# What makes a minibinder better against the Alteromonas DUF2383 domain-containing protein?

Target, the DUF2383 domain-containing protein from Alteromonas: MSSTSTVLSELCHLDFDALAAYEASLERIEDASLKDTIATFRDDHKAHIDALNTMLVQRGEDKVTEADFKKVLTKGKVVIAGLINDKAILKAMVVNEEVTTKAYEKALDHDGFSAAERVAIEGHWADEKRHKHWFSEAAKRE

Starting binder, 64 residues: MDEIMREFVDVIREIVEAAKRQGRSESVRRALREFKREVESARGMSEDTKEVLLAWLEYLEEYL

This is the structural model for those sequences.
């Protein structure tokens, strides 16, 4: 597996790990006014996974089809936070989105992406920053 | 991985402190036990990482 394919696979696993946390959030959030936005952001992670897997297949690699072991940590924060309140869940999601934001930022230092791949990955990074900001603001209001 | 683990530890410590302030220690203790089972069964996590994480979770369970 090339270094470029390794970076794509790592990002894809992180988006899968995030999905597990999003599902845990949607199951546990009590304030219904938050759910539509959280579901929209979850669907963004699904779209990221689809795009990254298209890139991997175009490079002759197998798709990533599931989260990796980091899911235990990413989802676990949300499950445990849910025993406190919605604010704790939202704060856990800020930390989760910071992880994906930093990973995308670091991935953009890689020089092996095609122009099309780089544009897509920049868009994913912008999504992650937007998600993190929203969770931060939502946590303040709860 | 060290950064991801550090951020996880910080979040869980805050949750545990909140649980003590709110009188929810027993609920969180039960959740920590369930989470330990998730760690034990996690595929792809090294045995060294599991051992460190489980020891820390046992400490938190006793701290509560």
């Amino acid at each position: 597996m090339s270094s470029t394919s390794t970076v794509l696979s790592e990002l894809c696993h992180l988006d899968f790990d995030a999905l597990a946390a999003y599902e845990a959030s949607l199951e546990r959030i009590e304030d219904a006014s938050l759910k539509d936005t959280i579901a929209t952001f979850r669907d963004d992670h699904k779209a990221h996974i689809d795009a990254l897997n298209t890139m991997l297949v175009q490079r002759g690699e197998d798709k990533v089809t599931e989260a990796d072991f980091k899911k235990v940590l990413t989802k676990g924060k949300v499950v445990i936070a849910g025993l406190i309140n919605d604010k704790a869940i939202l704060k856990a999601m800020v930390v989760n989105e910071e992880v994906t934001t930093k990973a995308y930022e670091k991935a953009l230092d890689h020089d092996g992406f095609s122009a099309a791949e780089r544009v897509a990955i920049e868009g994913h990074w912008a999504d992650e920053k937007r998600h993190k900001h929203w969770f931060s603001e939502a946590a303040k209001r709860e | 991985m060290d950064e991801i683990m550090r951020e996880f530890v910080d979040v869980i410590r805050e949750i545990v402190e909140a649980a003590k302030r709110q009188g929810r220690s027993e609920s969180v203790r039960r959740a920590l036990r369930e989470f330990k089972r998730e760690v034990e069964s996690a595929r792809g996590m090294s045995e060294d990482t599991k051992e460190v994480l489980l020891a820390w979770l046992e400490y938190l369970e006793e701290y509560l």

Every structure and every outcome here comes from computation, with a structure prediction model standing in for the lab, so nothing has been measured.

## Helix 1 near its start, and helix 3

So here's the deal with the Ile4Glu variant: it is predicted to bind the target worse. Ile4 sits near the start of the binder's first helix, where it rests against the target's Lys70 and Val99. The model doesn't settle on a placement for Glu4, so its new contacts can't be read. A likely reason is that a charged side chain is a poor partner for nonpolar Val99. The starting design remains the incumbent.

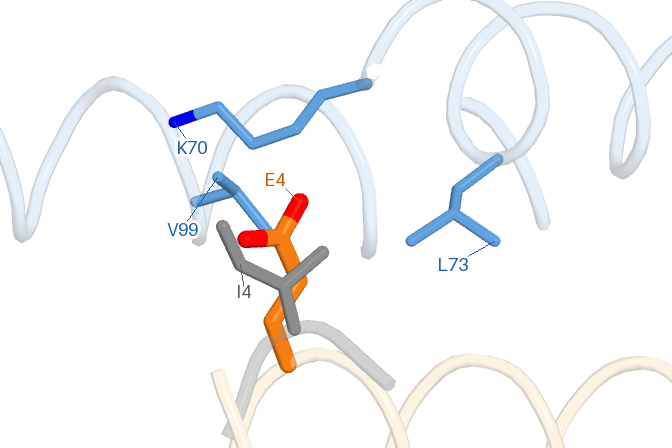
Close-up of Ile4Glu, with the old side chain in gray, the new one in orange and the target's Lys70, Leu73 and Val99 in blue. Only one of the repeated predictions is pictured each time, with dashes for its possible hydrogen bonds; the text counts only contacts that most of the models share.

Under the Leu53Asp variant, interaction with the target is predicted to be disfavoured. Leu53 is on the binder's third helix and makes only light contact with the target's Leu73. Asp53 has no reliable predicted position. The probable problem is polarity: a small acid replaces a greasy side chain beside a greasy neighbour. The incumbent keeps Leu53.

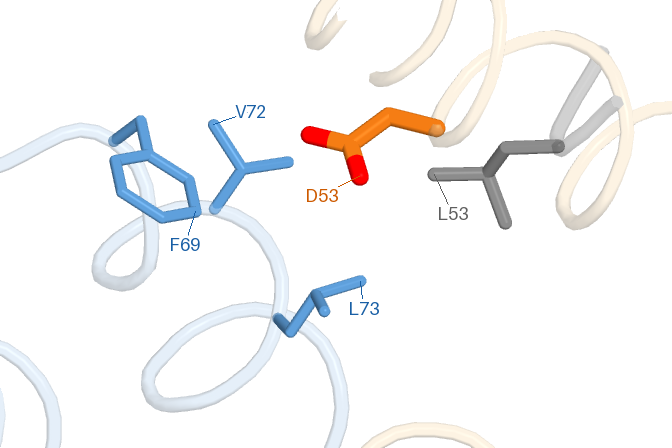
Close-up of Leu53Asp near the target's Phe69, Val72 and Leu73.

## Where helices 1 and 2 meet the target's Ile80 to Ile84

The likely effect of Ala19Lys/Val28Ala is that predicted binding gets weaker. In the incumbent, Ala19 on helix 1 grazes the target's Ile84, while Val28 on helix 2 lightly touches Ile80, Leu83 and Ile84. Neither new side chain is placed with confidence. Lysine may bring unwelcome charge to a nonpolar spot, and alanine offers less surface than valine, but the two arrive together and can't be blamed separately. Both are dropped.

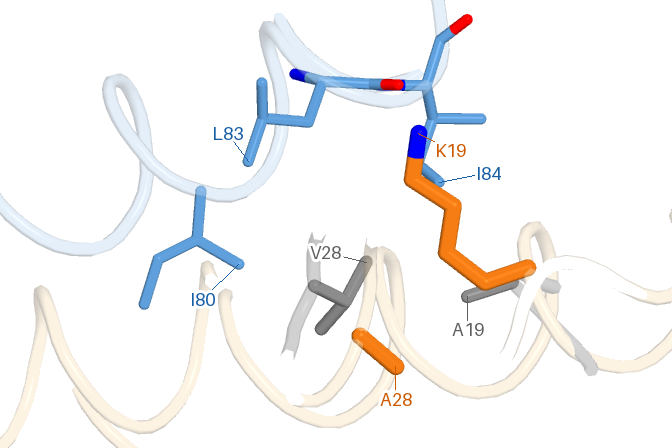
Close-up of Ala19Lys/Val28Ala laid onto the earlier design's pose, with the target's Ile80, Leu83 and Ile84.

The model says Ile15Met weakens the interface with the target. Ile15 lies midway along helix 1 and nestles against the target's Ile80, Ala81 and Ile84. Where Met15 goes is unclear in the prediction. Methionine is nonpolar too, so greasiness alone isn't enough; its longer, more flexible chain may simply fit less well here. Ile15 stays.

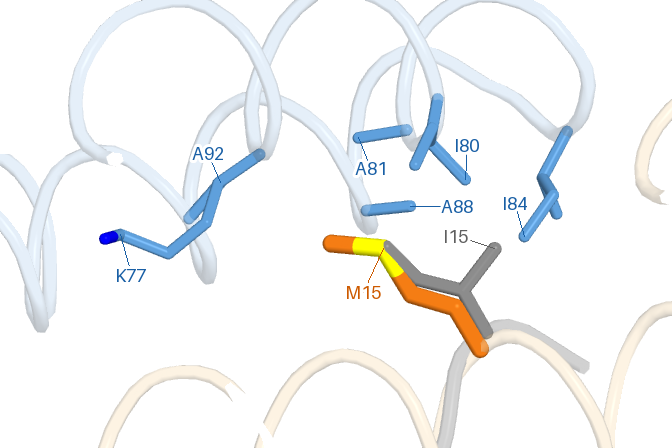
Close-up of Ile15Met, with the target's Lys77, Ile80, Ala81, Ile84, Ala88 and Ala92.

## Around the target's Val72, Leu73 and Lys77

For Val39Phe, the predicted outcome is a loss of affinity. Val39 is on helix 2 and only brushes the target's Val72. Phe39 gets no dependable placement. Size is the plausible culprit, since a bulky aromatic ring takes the place of a compact side chain. Val39 is retained for now.

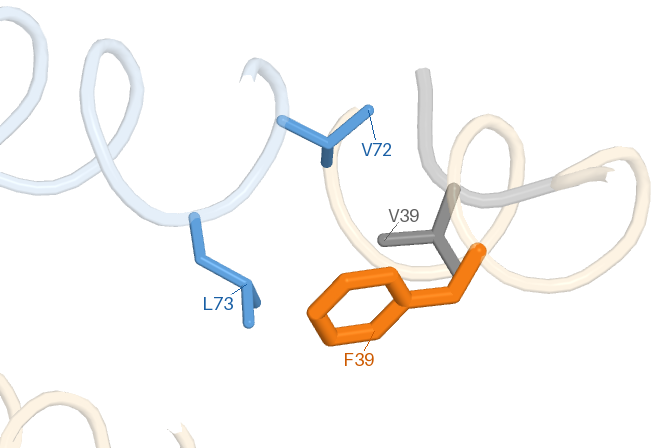
Close-up of Val39Phe beside the target's Val72 and Leu73.

Swapped into the incumbent, the Phe8Leu/Leu53Ile change is predicted to impair binding to the target. Phe8, on helix 1, covers the target's Leu73 and the chain of Lys77; Leu53, on helix 3, lightly meets the same Leu73. The model is unsure where either replacement sits. Leucine is smaller than phenylalanine and lacks its ring, which may cost cover over Leu73, but the pair doesn't reveal which substitution matters. Neither is carried forward.

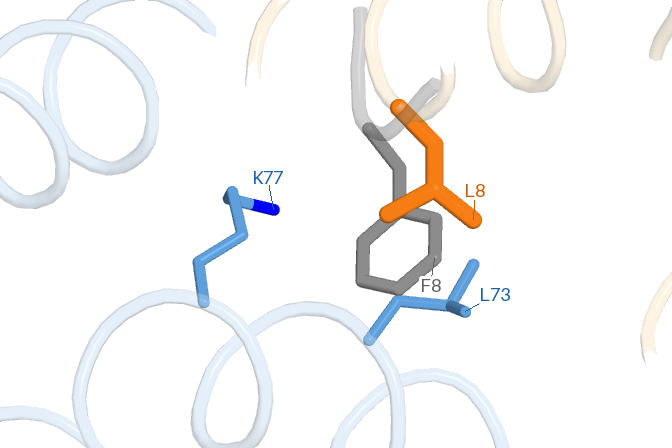
Close-up of Phe8Leu laid onto the earlier design's pose, with the target's Leu73 and Lys77.

So here's the deal with the Phe35Arg/Val39Ile variant: it is predicted to bind the target far better. Both positions are on helix 2. Phe35 starts out against the target's Val72, Gly76 and Ile80; Arg35 keeps the last two. Val39 only skims Val72, while the slightly larger Ile39 makes firm contact with it, and the binder's unchanged Leu53 now does the same with Leu73. Ile39's extra nonpolar bulk may help, though the two substitutions aren't separated here. Both are carried forward in a new incumbent.

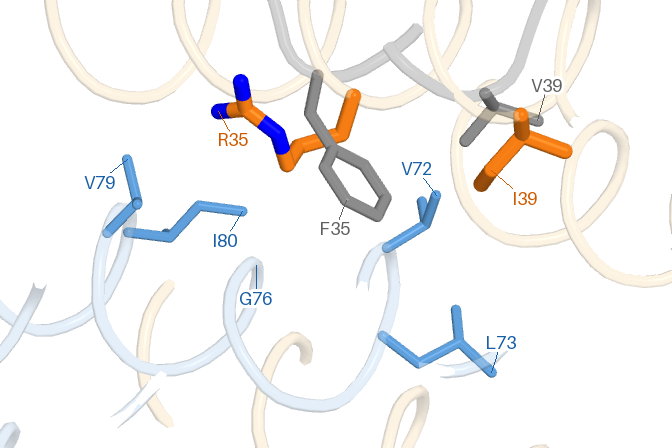
Close-up of Phe35Arg/Val39Ile, with the target's Val72, Leu73, Gly76, Val79 and Ile80.

## Helix 1 from its middle to its end, and the start of helix 2

Under the Ile12Tyr/Ile15Tyr variant, interaction with the target is predicted to be strongly disfavoured. Ile12 and Ile15 share helix 1 and both press on the target's Ile80, with Ile15 also reaching Ala81 and Ile84. No trustworthy position emerges for either tyrosine. Two large rings with polar hydroxyls are probably too much for a space filled by isoleucines, though the share of each is unknown. The incumbent is unchanged.

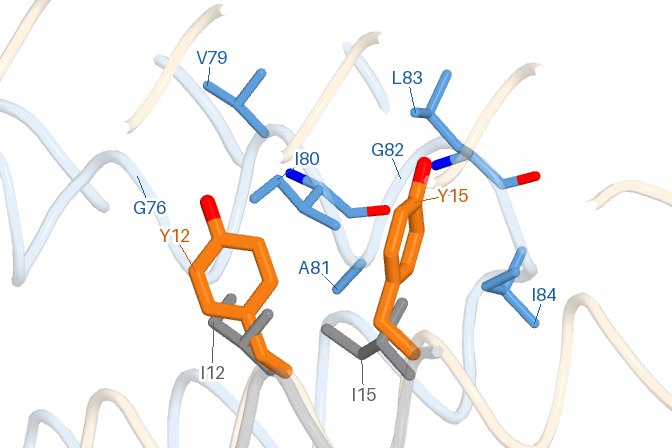
Close-up of Ile12Tyr/Ile15Tyr laid onto the earlier design's pose, with the target's Val79, Ile80, Ala81 and Ile84 among the residues drawn.

The likely effect of Gln22Arg is that predicted binding gets much weaker. Gln22 is at the far end of helix 1, lightly touching the target's Ile84 and Asn85. With Arg22 the whole binder is modelled in a different pose, and the new side chain holds no lasting contact with the target. The larger arginine may not fit where glutamine did. Gln22 stays.

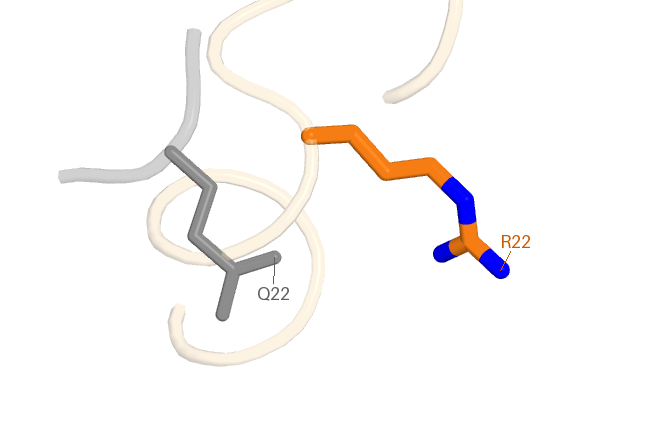
Close-up of Gln22Arg, with the old binder laid onto the new pose and no target residue near enough to be drawn.

The model says Ser27Ala badly weakens the interface with the target. Ser27, early in helix 2, has a slight contact with the target's Leu83, and Ala27 has the same one. What disappears is elsewhere: the binder's Met1 and Ile4 both let go of the target's Lys70. The substitution removes a hydroxyl, but these contacts don't explain why so small a change should cost so much. Ser27 is kept.

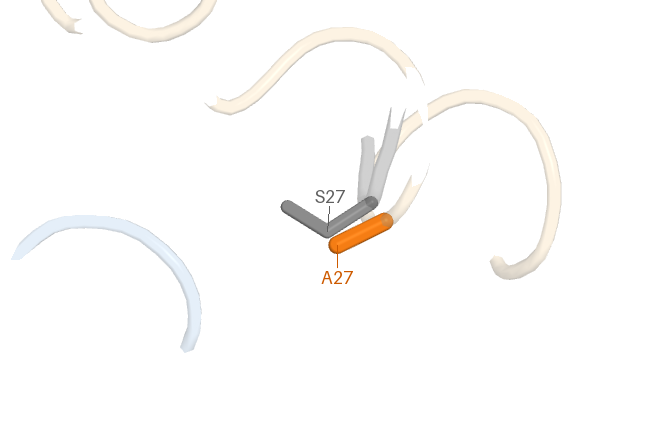
Close-up of Ser27Ala, with no target residue near enough to be drawn.

## Helix 1 again, at positions 5 and 15

For Met5Leu, the predicted outcome is a loss of affinity. Met5 is near the start of helix 1, and in the incumbent it has only a faint contact with the target's Leu73. Leu5 has the same faint contact, and the binder's Ile12 even picks up the target's Lys77. Nothing in the contacts accounts for the drop. Met5 remains.

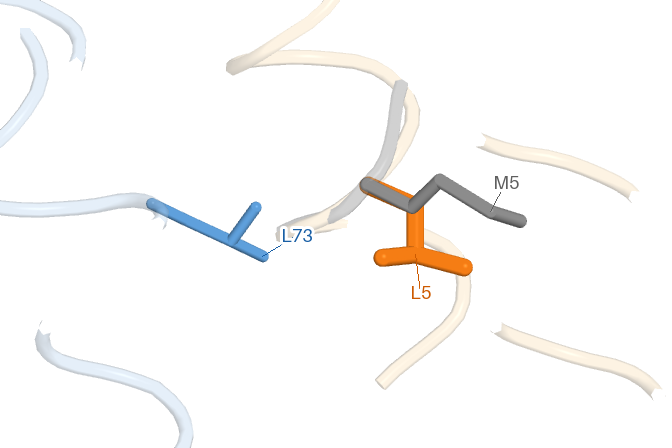
Close-up of Met5Leu beside the target's Leu73.

Swapped into the incumbent, the Ile15Glu change is predicted to impair binding to the target severely. Ile15 gives up Ile80, Ala81 and Ile84; Glu15 instead meets the target's Asn85, Lys87, Ala88 and Lys91, with a salt bridge to Lys91. The binder shifts to a different pose to do it. One new charge pair probably can't repay the loss of a nonpolar anchor. Ile15 holds its place.

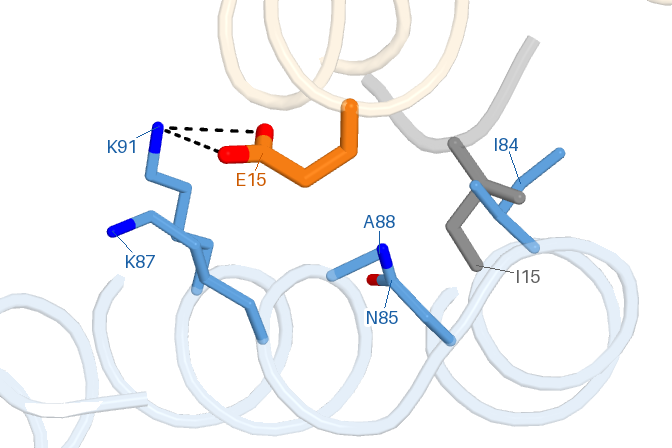
Close-up of Ile15Glu, with the old binder laid onto the new pose and the target's Ile84, Asn85, Lys87, Ala88 and Lys91.

## Position 35, and the turn between helices 1 and 2

So here's the deal with the Arg35Met variant: it is predicted to bind the target worse. On helix 2, Arg35 lies along the target's Gly76 and Ile80, and Met35 touches exactly the same two residues. The contact list therefore doesn't separate them. What does change is charge, so this spot may favour a side chain with a charged end over a purely greasy one. Arg35 stays.

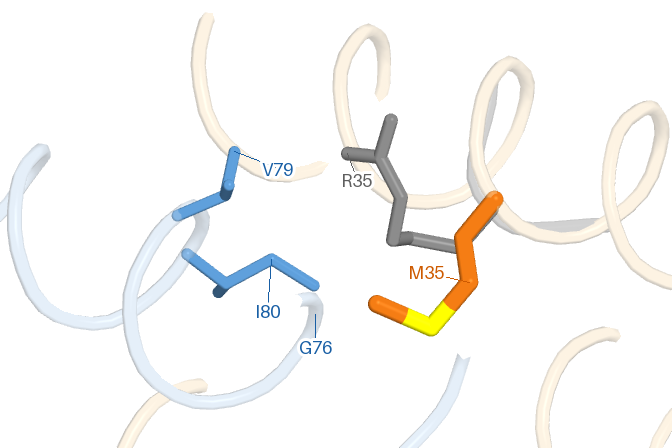
Close-up of Arg35Met, with the target's Gly76, Val79 and Ile80.

Under the Gln22Tyr variant, interaction with the target is predicted to be strongly disfavoured. This is the same helix 1 position as before, with Gln22 lightly against the target's Ile84 and Asn85. Tyr22 has no settled placement. Tyrosine, like arginine, is larger than glutamine, so limited room is a fair guess for both. Gln22 stays again.

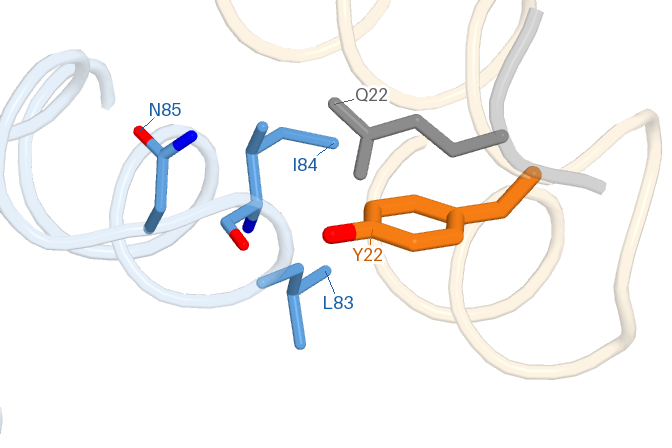
Close-up of Gln22Tyr laid onto the earlier design's pose, with the target's Leu83, Ile84 and Asn85.

The likely effect of Arg24Lys is that predicted binding gets stronger. Position 24 opens helix 2, where the Arg24 side chain hydrogen-bonds to the backbone of the target's Leu83. The Lys24 side chain keeps that bond and adds one to the backbone of Ile84. The positive charge is retained, and the extra hydrogen bond is the likeliest source of the gain. Lys24 is carried forward in a new incumbent.

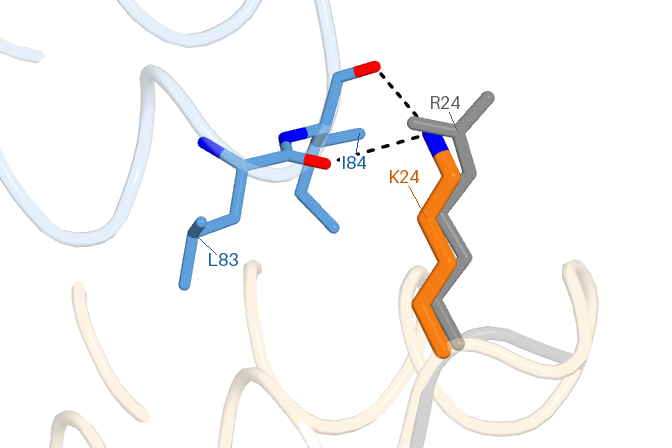
Close-up of Arg24Lys at the target's Leu83 and Ile84.

## Glu14, and the far end of the binder

The model says Glu14Lys/Arg43Glu greatly weakens the interface with the target. Glu14, on helix 1, forms a salt bridge with the target's Lys91; Arg43, in the loop before helix 3, just reaches Phe69. Neither replacement is confidently placed. Lys14 would set positive against positive at Lys91, a probable contributor, though Arg43Glu may share the blame. Both are left out.

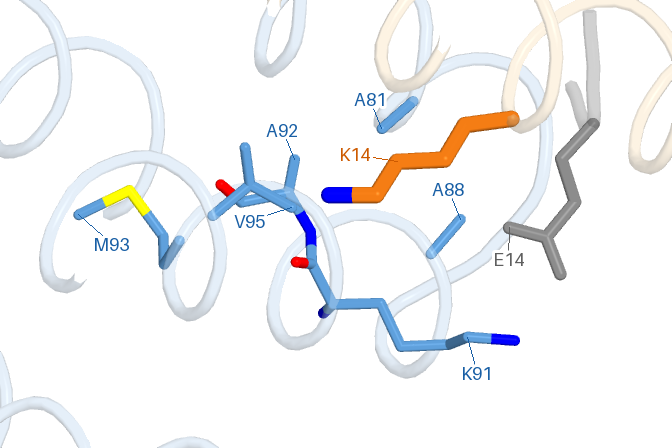
Close-up of Glu14Lys laid onto the earlier design's pose, with the target's Ala88, Lys91, Ala92 and Val95 among the residues drawn.

For Thr49Phe, the predicted outcome is no real change in affinity. Thr49, on helix 3, has no lasting contact with the target, whereas Phe49 lands on Leu73 and the binder's Ile39 meets Val72. Against that, Met1 loses Lys70, Ile4 loses Val99 and Arg35 loses Gly76. The new nonpolar contact is probably offset by those losses. The incumbent keeps Thr49.

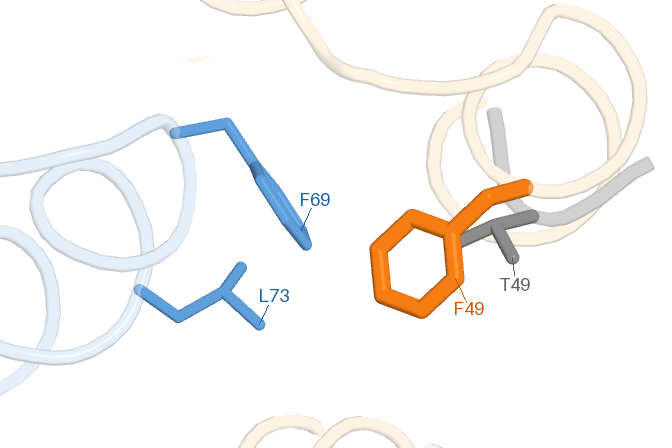
Close-up of Thr49Phe, with the target's Phe69 and Leu73.

## Position 35 on helix 2

Swapped into the incumbent, the Arg35Glu change is predicted to boost binding to the target by a wide margin. Arg35 touches the target's Gly76 and Ile80; Glu35 touches Val72 and Ile80, and the neighbouring Ile39 gains Leu73. A shorter, acidic side chain may suit a surface that also carries lysines, but no salt bridge appears at Glu35, so that remains a guess. Glu35 is carried forward in a new incumbent.

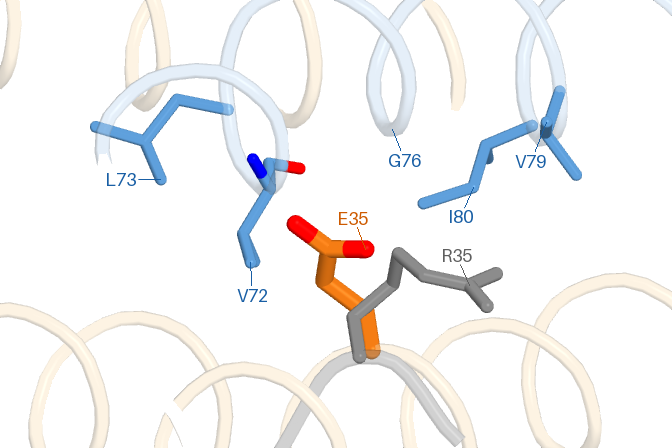
Close-up of Arg35Glu, with the target's Val72, Leu73, Gly76, Val79 and Ile80.

So here's the deal with the Glu35Ile variant: it is predicted to bind the target far worse. Ile35 swaps Val72 for Gly76 while holding Ile80, and the binder's Leu32 joins in at Ile80. Yet Glu14 loses its salt bridge to Lys91, and Ile39 loses Leu73. As with methionine, removing the charge at position 35 goes with a predicted decline. Glu35 stays.

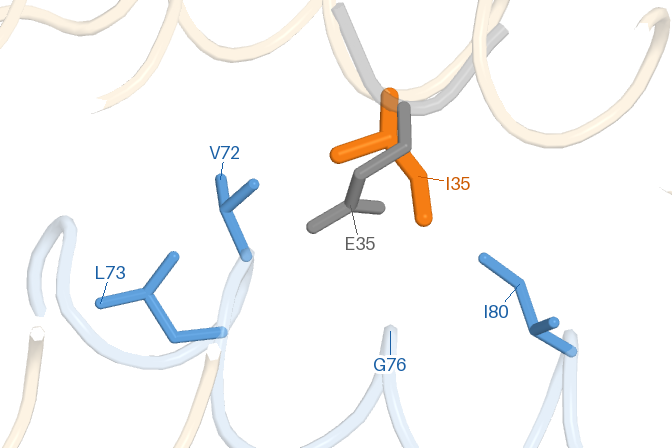
Close-up of Glu35Ile, with the target's Val72, Leu73, Gly76 and Ile80.

The best design overall is thus the incumbent with Glu35, Ile39 and Lys24, predicted to bind far better than the start: MDEIMREFVDVIREIVEAAKRQGKSESVRRALREEKREIESARGMSEDTKEVLLAWLEYLEEYL

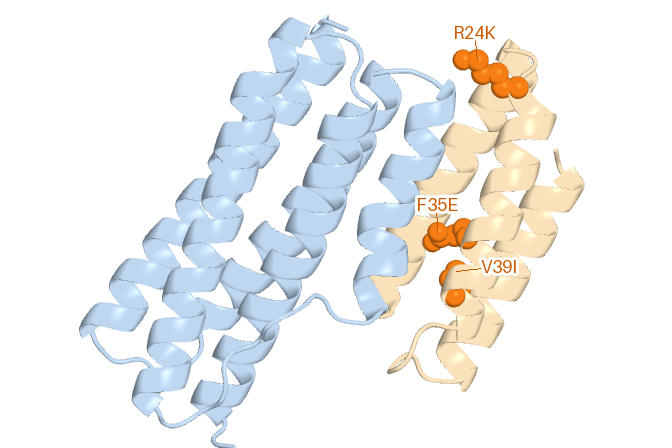
The whole final complex, with the target in pale blue, the binder in pale orange and the side chains that differ from the start as orange spheres.

## What this target wants from a binder

The predictions favor a nonpolar stripe along helix 1. Ile4, Phe8, Val11, Ile12 and Ile15 cover a target surface running from Val99 and Leu73 to Ile80 and Ile84. Position 15 is the best tested: methionine and glutamate both do worse there, as does tyrosine when paired with Tyr12. At position 4, glutamate is best avoided.

Acids belong beside the target's lysines. Glu3 and Glu7 pair with Lys102 and Glu14 with Lys91, though only position 14 is tested, and only alongside Arg43Glu.

On helix 2, the predictions favor a charged side chain at position 35, glutamate above arginine, with methionine and isoleucine both falling short. Isoleucine looks good at 39, although it arrives together with Arg35; phenylalanine there does worse. Lysine at 24 suits the backbone at Leu83 and Ile84.

Near the turn, keep Gln22 and avoid larger arginine or tyrosine. Ser27 and Met5 are also worth keeping, for reasons the contacts don't show. On helix 3, keep Leu53 nonpolar, and expect little from adding an aromatic at 49.